# Mutating a helical minibinder against FlgN

The surface this binder covers on the bacterial flagellar protein FlgN is a long, mostly helical face, where aromatic and aliphatic side chains lie among scattered charges. The 77-residue minibinder lays two helices against it. All structures and outcomes here are computed, and none is measured.

Target sequence: MKKQWDYGRCVSVLGQEIALFKKISAVQDSVRQAVLAREWADFDWKMAEINQLGMEFSSLEQERAGLFACLIGEKAQNQEETAFYALVARLPEDERRELSGLYRTLKMEAIKTRAMNEAFLNYLGEAKTMAAAYLEAVYPARGGKLYTSKGAEASKDLKSMVFNRHI

Starting binder: EKEKKDKEEEIKEAAEAAAKAEDVEEFIKFLEEFLEKVDDDDDEEEEELEEIIEFLKAALSMWQMNQKLFEARFPLR

Co-folded model of the target and the binder:
Amino acid sequence: MKKQWDYGRCVSVLGQEIALFKKISAVQDSVRQAVLAREWADFDWKMAEINQLGMEFSSLEQERAGLFACLIGEKAQNQEETAFYALVARLPEDERRELSGLYRTLKMEAIKTRAMNEAFLNYLGEAKTMAAAYLEAVYPARGGKLYTSKGAEASKDLKSMVFNRHI
Amino acid sequence: EKEKKDKEEEIKEAAEAAAKAEDVEEFIKFLEEFLEKVDDDDDEEEEELEEIIEFLKAALSMWQMNQKLFEARFPLR
């Protein structure tokens, strides 16, 4: 009776996870802007906020896993999508439609967050390249090289290096 | 078939991302050692290098935090 299915709780948890991902994305953008503006106190605050949001997300994930496990009689393993589809197949059409939409939205927000982090890593790699070029311009008397990927002694000069993976 | 290929590509992309992040981390260490060896007489260039190091460290920290948040909790396709 009480553990059969809590549709309202499930909708609430999914909605909270969606809102949390949107907030994480907004904070990620704020952190990037703080780094570009070199506002390190603001950066520290925003990083602490991301950490707190991550803890909130873990708590919601535990609750979602419990709701799914309670309904289908399995513990939340690695088949969360399978458990979700099994659940919605047993629901009335309007509930199935609503939960499916929320789940798709959650996946889309997760993909956006991942894409933003990947784009940030690419930007970071470009910033490293620019920093290396600055170092060459300021200290040209180094003659051989100032930095090579992996710290190997194989390369002599940054201009002679191929920036694709060269071992 | 296609699902298996998508997962294999995801694993490859994650490995490539980790390698990029490690390369940046090694570069930061290089910059810190370099700065210690030339920091005695050029205040403007030293200050610029310090700002570059702070920037790179902050950006890498953000990436690492987001990776922990993301990889452990979303085996979504």

Each trial mutates the current lead, initially the starting binder, and is judged against it. Because mutations arrive in groups, an outcome belongs to the whole group.

## Trial 1: p.Phe27Ile + p.Ile52Trp

Swapping in p.Phe27Ile + p.Ile52Trp is predicted to leave a far weaker binder. In the binder's first helix, Phe27 spans target Lys128, Ala131, Ala132 and Tyr147, whereas isoleucine reaches only Lys128. Binder Asp23 and Phe30 also lose hold of that tyrosine. Trp52, in the second helix, adds target Met130 and Ala131 to the existing Tyr134 contact. A flat ring may be needed to cover the small alanines, though the bulky tryptophan could share the blame.

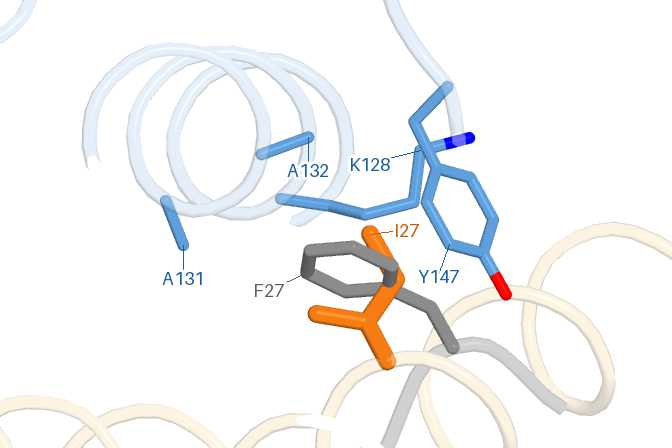
Close-up of p.Phe27Ile near target Lys128, Ala131, Ala132 and Tyr147, with the old side chain gray, the new one orange and target residues blue. Here and below, any dashes link polar atoms that lie close in one sampled model; a bond that most other predictions lack is treated as absent in the text.

## Trial 2: p.Phe30Trp + p.Phe34Leu + p.Glu45Asp

The binder carrying p.Phe30Trp + p.Phe34Leu + p.Glu45Asp underperforms the current lead in predicted binding. Phe30, in the first helix, nestles against target Leu135, Leu146 and Tyr147, but tryptophan only grazes Leu135. Leu34 keeps target Tyr139 and loses Leu135, while the shorter Asp45 lets go of target Val138. The original phenylalanines appear to fit this hydrophobic patch better.

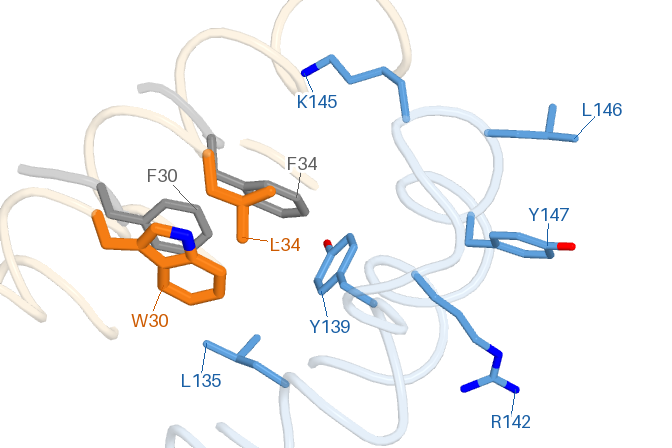
Close-up of p.Phe30Trp + p.Phe34Leu near target Leu135, Tyr139, Leu146 and Tyr147.

## Trial 3: p.Ala21Val + p.Leu56Gly

Predicted affinity for the p.Ala21Val + p.Leu56Gly variant drops sharply. Originally, Ala21 brushes target Leu121 and Leu56 rests on target Ala127. The variant cannot be placed reliably, so there are no new contacts to explain the result. Glycine could destabilize the second helix, and branched valine could crowd the first.

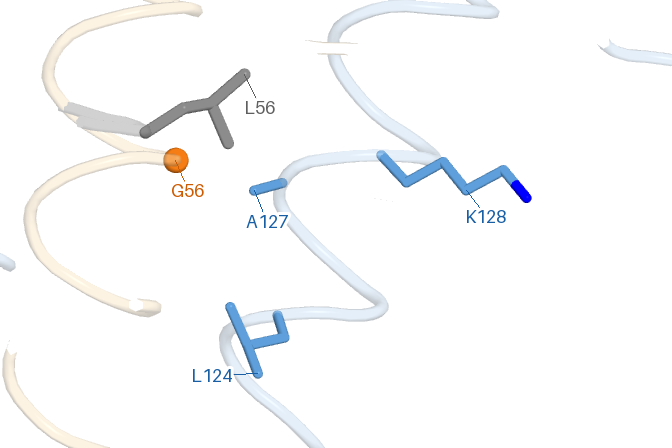
Close-up of p.Leu56Gly near target Leu124, Ala127 and Lys128.

## Trial 4: p.Asp23Gly + p.Val24Ala + p.Phe55Ile

With p.Asp23Gly + p.Val24Ala + p.Phe55Ile, the modelled complex is likely far looser. In the current lead, Asp23 forms a salt bridge with target Lys128 and hydrogen bonds to Tyr147 and Ser149. Val24 touches target Leu124 and Lys128, and Phe55 sits among target Val35, Trp40 and Tyr123. No dependable pose emerges, perhaps because shrinking all three removes support from both helices.

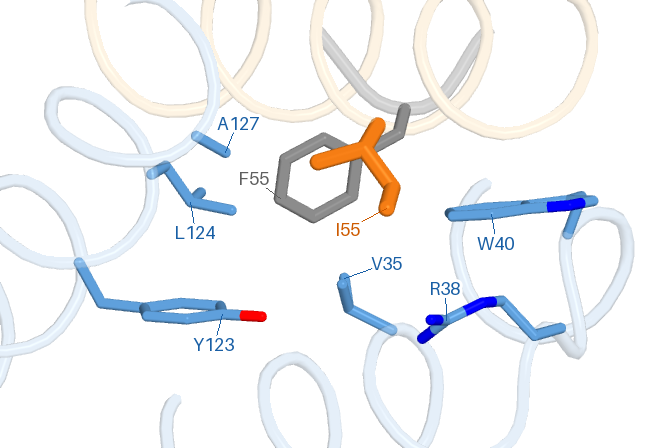
Close-up of p.Phe55Ile near target Val35, Trp40 and Tyr123.

## Trial 5: p.Glu45Gln + p.Phe74Gly

Relative to the current lead, p.Glu45Gln + p.Phe74Gly leaves the predicted association about the same. Gln45 retains the contact with target Val138, suggesting that it needs no charge. In the binder's terminal loop, Gly74 gives up the ring that lay against target Phe21 and Phe57. Even a convincing aromatic contact can apparently contribute little.

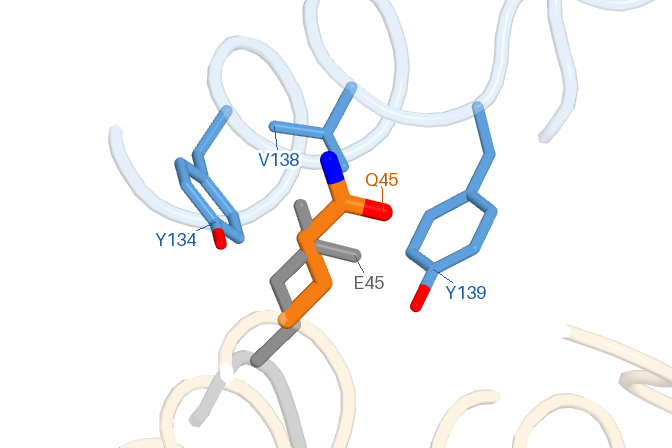
Close-up of p.Glu45Gln near target Tyr134, Val138 and Tyr139.

## Trial 6: p.Glu10Gln + p.Phe70Thr

Were the binder to take on p.Glu10Gln + p.Phe70Thr, the expected result would be little change in binding. Neutral Gln10 loses the salt bridge to target Arg114, while Thr70, late in the second helix, still touches that arginine. Binder Trp63 gains a hydrogen bond to the backbone of target Asn117. The salt bridge seems dispensable, as exposed ones often are. The starting binder remains the current lead.

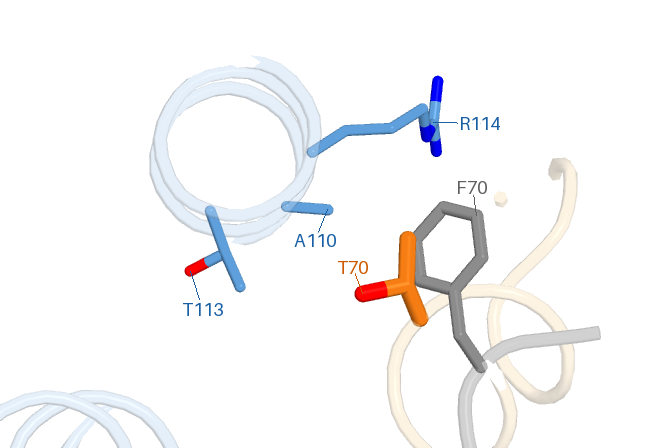
Close-up of p.Phe70Thr near target Ala110, Thr113 and Arg114.

## Trial 7: p.Phe27Val + p.Leu31His + p.Leu69Met

Introducing p.Phe27Val + p.Leu31His + p.Leu69Met gives a much weaker predicted binder. Val27, like isoleucine earlier, retains only target Lys128, and binder Asp23 loses its salt bridge and its bond to target Tyr147. The replaced leucines were marginal contacts. His31 now meets target Ala131 and Leu135, hydrogen bonding to the alanine's backbone, and Met69 settles on target Ile24 and Gly54. These gains may be too small to replace the ring.

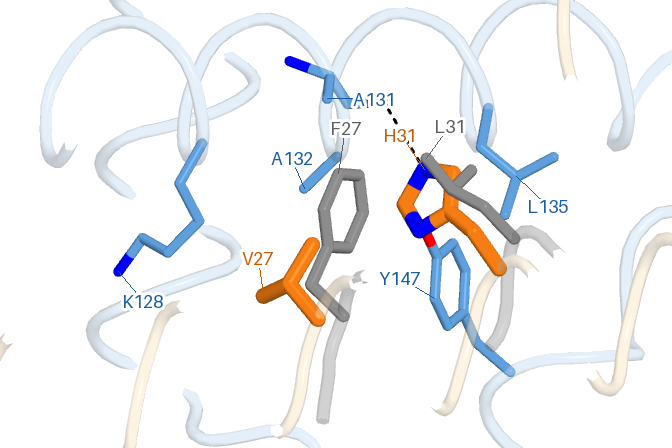
Close-up of p.Phe27Val + p.Leu31His near target Lys128, Ala131, Leu135 and Tyr147.

## Trial 8: p.Phe27Val + p.Val38Tyr

The variant bearing p.Phe27Val + p.Val38Tyr falls far short of the current lead in predicted binding, and its placement is uncertain. Tyr38 brings bulk to the binder's connecting loop, where valine touched target Tyr139. Still, every variant lacking Phe27 fares badly, whatever accompanies the change, which points to that ring as an anchor.

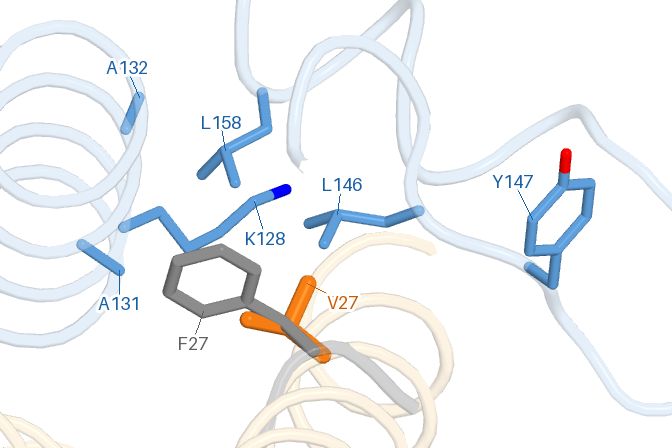
Close-up of p.Phe27Val near target Lys128, Ala131, Ala132 and Tyr147.

## Trial 9: p.Phe30Tyr + p.Glu45Leu

Computed affinity for p.Phe30Tyr + p.Glu45Leu falls steeply. Tyr30 keeps none of phenylalanine's steady contacts, and Leu45 trades target Val138 for Tyr134 and Tyr139. The whole binder shifts, making new contacts but separating its Lys20 from target Leu121 and Asn122, and its Asp23 from the Lys128 salt bridge. The added hydroxyl may not suit the leucine-lined patch, or Leu45 may favor a different fit.

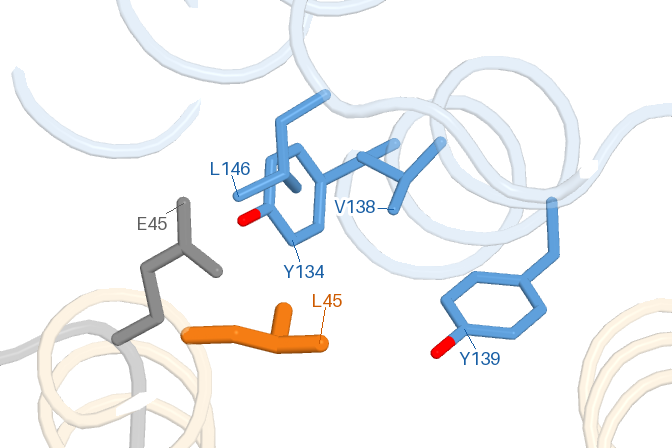
Close-up of p.Glu45Leu near target Tyr134, Val138 and Tyr139.

## Trial 10: p.Glu26Asp + p.Ala58Arg

With p.Glu26Asp + p.Ala58Arg, the modelled complex is likely tighter. Arg58, midway along the second helix, keeps alanine's contacts with target Trp40 and Phe43 and adds a salt bridge to Asp44. Arginine suits such a site because its long stem can lie on rings while its charged tip reaches an acid. Position 26 only skims target Tyr147 before and after, so Arg58 is the likelier cause. Both mutations carry forward into the current lead.

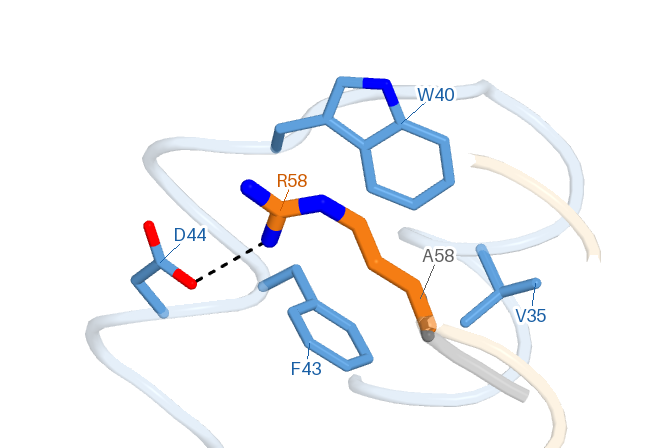
Close-up of p.Ala58Arg near target Trp40, Phe43 and Asp44.

## Trial 11: p.Val38Leu + p.Met65Phe

Compared with the new lead, p.Val38Leu + p.Met65Phe hardly alters the predicted association. Leu38 touches target Tyr139 as valine did. Phe65, in the second helix, keeps target Met47 and Ile50 and adds Asn51. Both sites seem to accept a larger hydrophobic group without rewarding it, and neither mutation is kept.

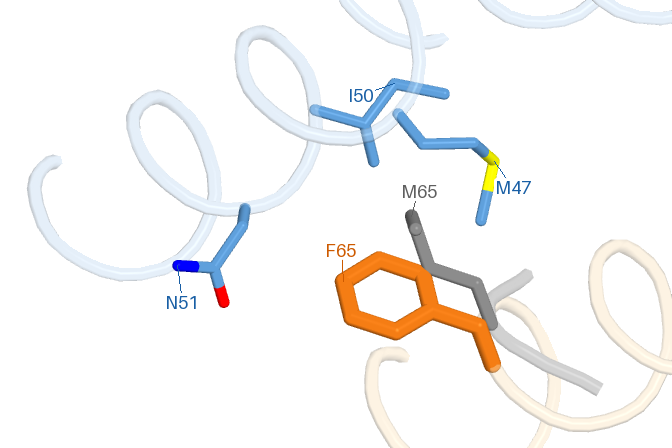
Close-up of p.Met65Phe near target Met47, Ile50 and Asn51.

## Trial 12: p.Ala17Glu + p.Ile52Met + p.Leu76Met

Were the binder to adopt p.Ala17Glu + p.Ile52Met + p.Leu76Met, predicted binding would stay much as it is. Met52 adds target Ala131 to Tyr134, and Met76, near the binder's end, turns a glancing contact into packing on target Lys107 and Ala110. Glu17 meets target Leu121 more fully than alanine did, but sits beside the like-charged Glu118. Repulsion may offset the extra packing. The current lead stands.

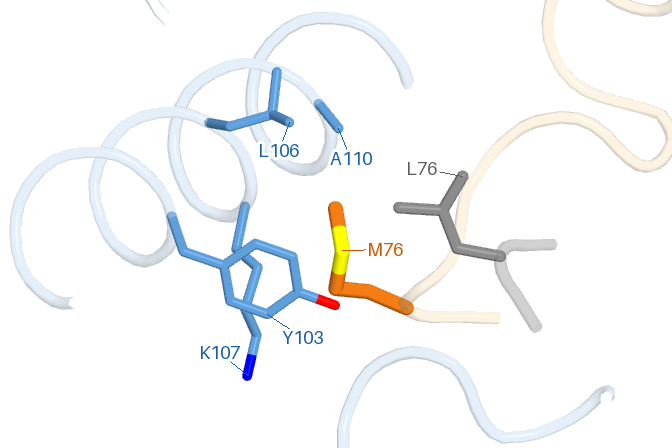
Close-up of p.Leu76Met near target Tyr103, Lys107 and Ala110, with the old binder laid onto the new pose.

## Trial 13: p.Val24Ile + p.Glu48Ile + p.Met62Phe

Swapping in p.Val24Ile + p.Glu48Ile + p.Met62Phe is predicted to make a stronger binder. Phe62, a turn beyond Arg58, keeps methionine's contacts with target Val31, Arg32, Phe43, Met47 and Phe120 and also reaches Gln28. A rigid ring plausibly fills this largely hydrophobic pocket better. Ile24 stays on target Leu124, and Ile48 offers target Tyr134 a nonpolar partner in place of an acid. Any of these could help, and all three join the current lead.

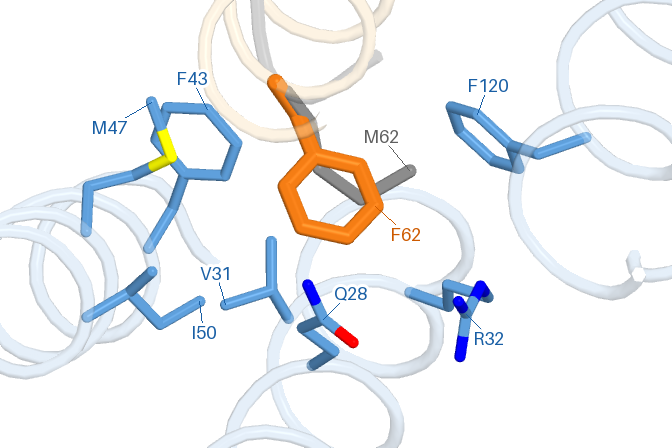
Close-up of p.Met62Phe near target Gln28, Val31, Phe43, Met47 and Phe120.

## Trial 14: p.Leu56Phe + p.Trp63Tyr + p.Ala72Asp

The binder carrying p.Leu56Phe + p.Trp63Tyr + p.Ala72Asp roughly matches the current lead in predicted binding. Phe56 lies against target Ala127, Lys128 and Ala131, where leucine made little contact. Tyr63 preserves tryptophan's packing on target Asn117 and Leu121, exchanging a hydrogen bond to the Asn117 backbone for one to Glu118. Loop position 72 stays clear of the target. Binder Asp23 loses its bonds to target Tyr147, possibly cancelling the gains.

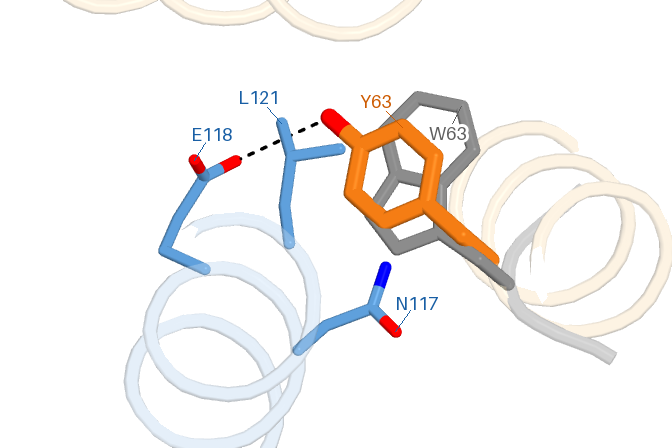
Close-up of p.Trp63Tyr near target Asn117, Glu118 and Leu121.

## Trial 15: p.Leu56Phe + p.Ala72Asp

Predicted affinity for p.Leu56Phe + p.Ala72Asp is essentially unchanged. Phe56 makes the same new contacts and Asp72 makes none, while binder Asp23 loses a bond to target Tyr147 and Phe30 loses Leu135. The larger ring may be nudging the first helix. Since this variant differs from the previous one only by retaining Trp63, either aromatic seems to serve there. Neither variant is kept.

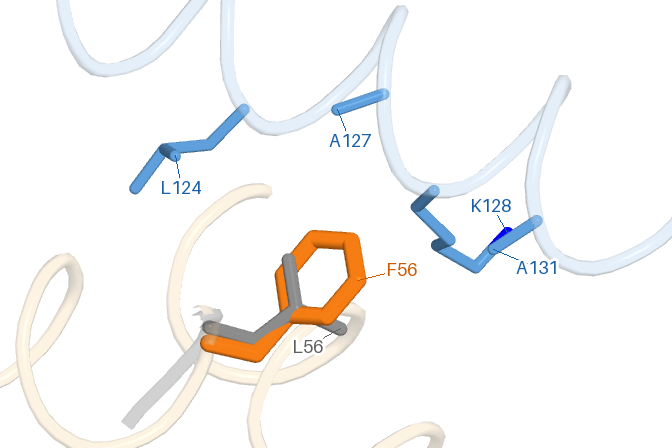
Close-up of p.Leu56Phe near target Ala127, Lys128 and Ala131.

## The final design

The best design carries p.Val24Ile + p.Glu26Asp + p.Glu48Ile + p.Ala58Arg + p.Met62Phe, from trials 10 and 13. It is predicted to bind far better than the starting binder, with a confidently modelled interface.

Final binder: EKEKKDKEEEIKEAAEAAAKAEDIEDFIKFLEEFLEKVDDDDDEEEEILEEIIEFLKRALSFWQMNQKLFEARFPLR

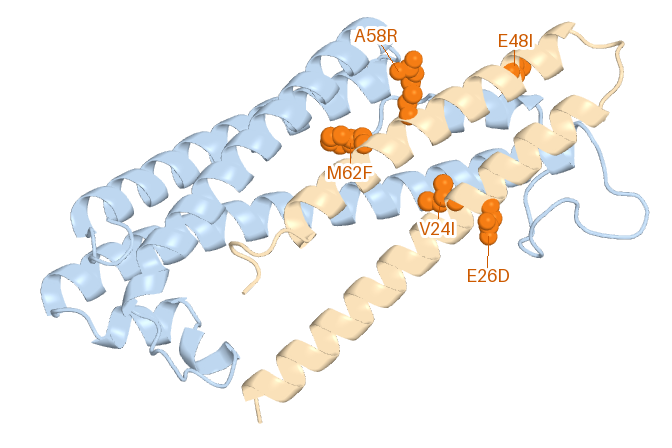
The whole final complex, with the target pale blue, the binder pale orange and side chains that differ from the start as orange spheres.

## What this target wants

On the binder's first helix, the predictions favor phenylalanines at 27, 30 and 34, covering the target from Lys128 to Tyr147, with Asp23 pairing with Lys128. The evidence is strongest for Phe27, although no trial changes it alone.

On the second helix, they favor Phe55 against target Trp40, arginine at 58 reaching target Asp44, and phenylalanine at 62 in the pocket around target Phe43 and Phe120. Isoleucines at binder positions 24 and 48 fit the target's Leu124 and Tyr134, and binder position 63 accepts tryptophan or tyrosine. Binder positions 10, 70 and 74 look forgiving.

The predictions argue against smaller aliphatic residues at binder position 27, larger or more polar rings at 30 and, more tentatively, glycine within the helices. Extra contacts deserve caution when they disturb the first helix's hold on target Lys128 and Tyr147.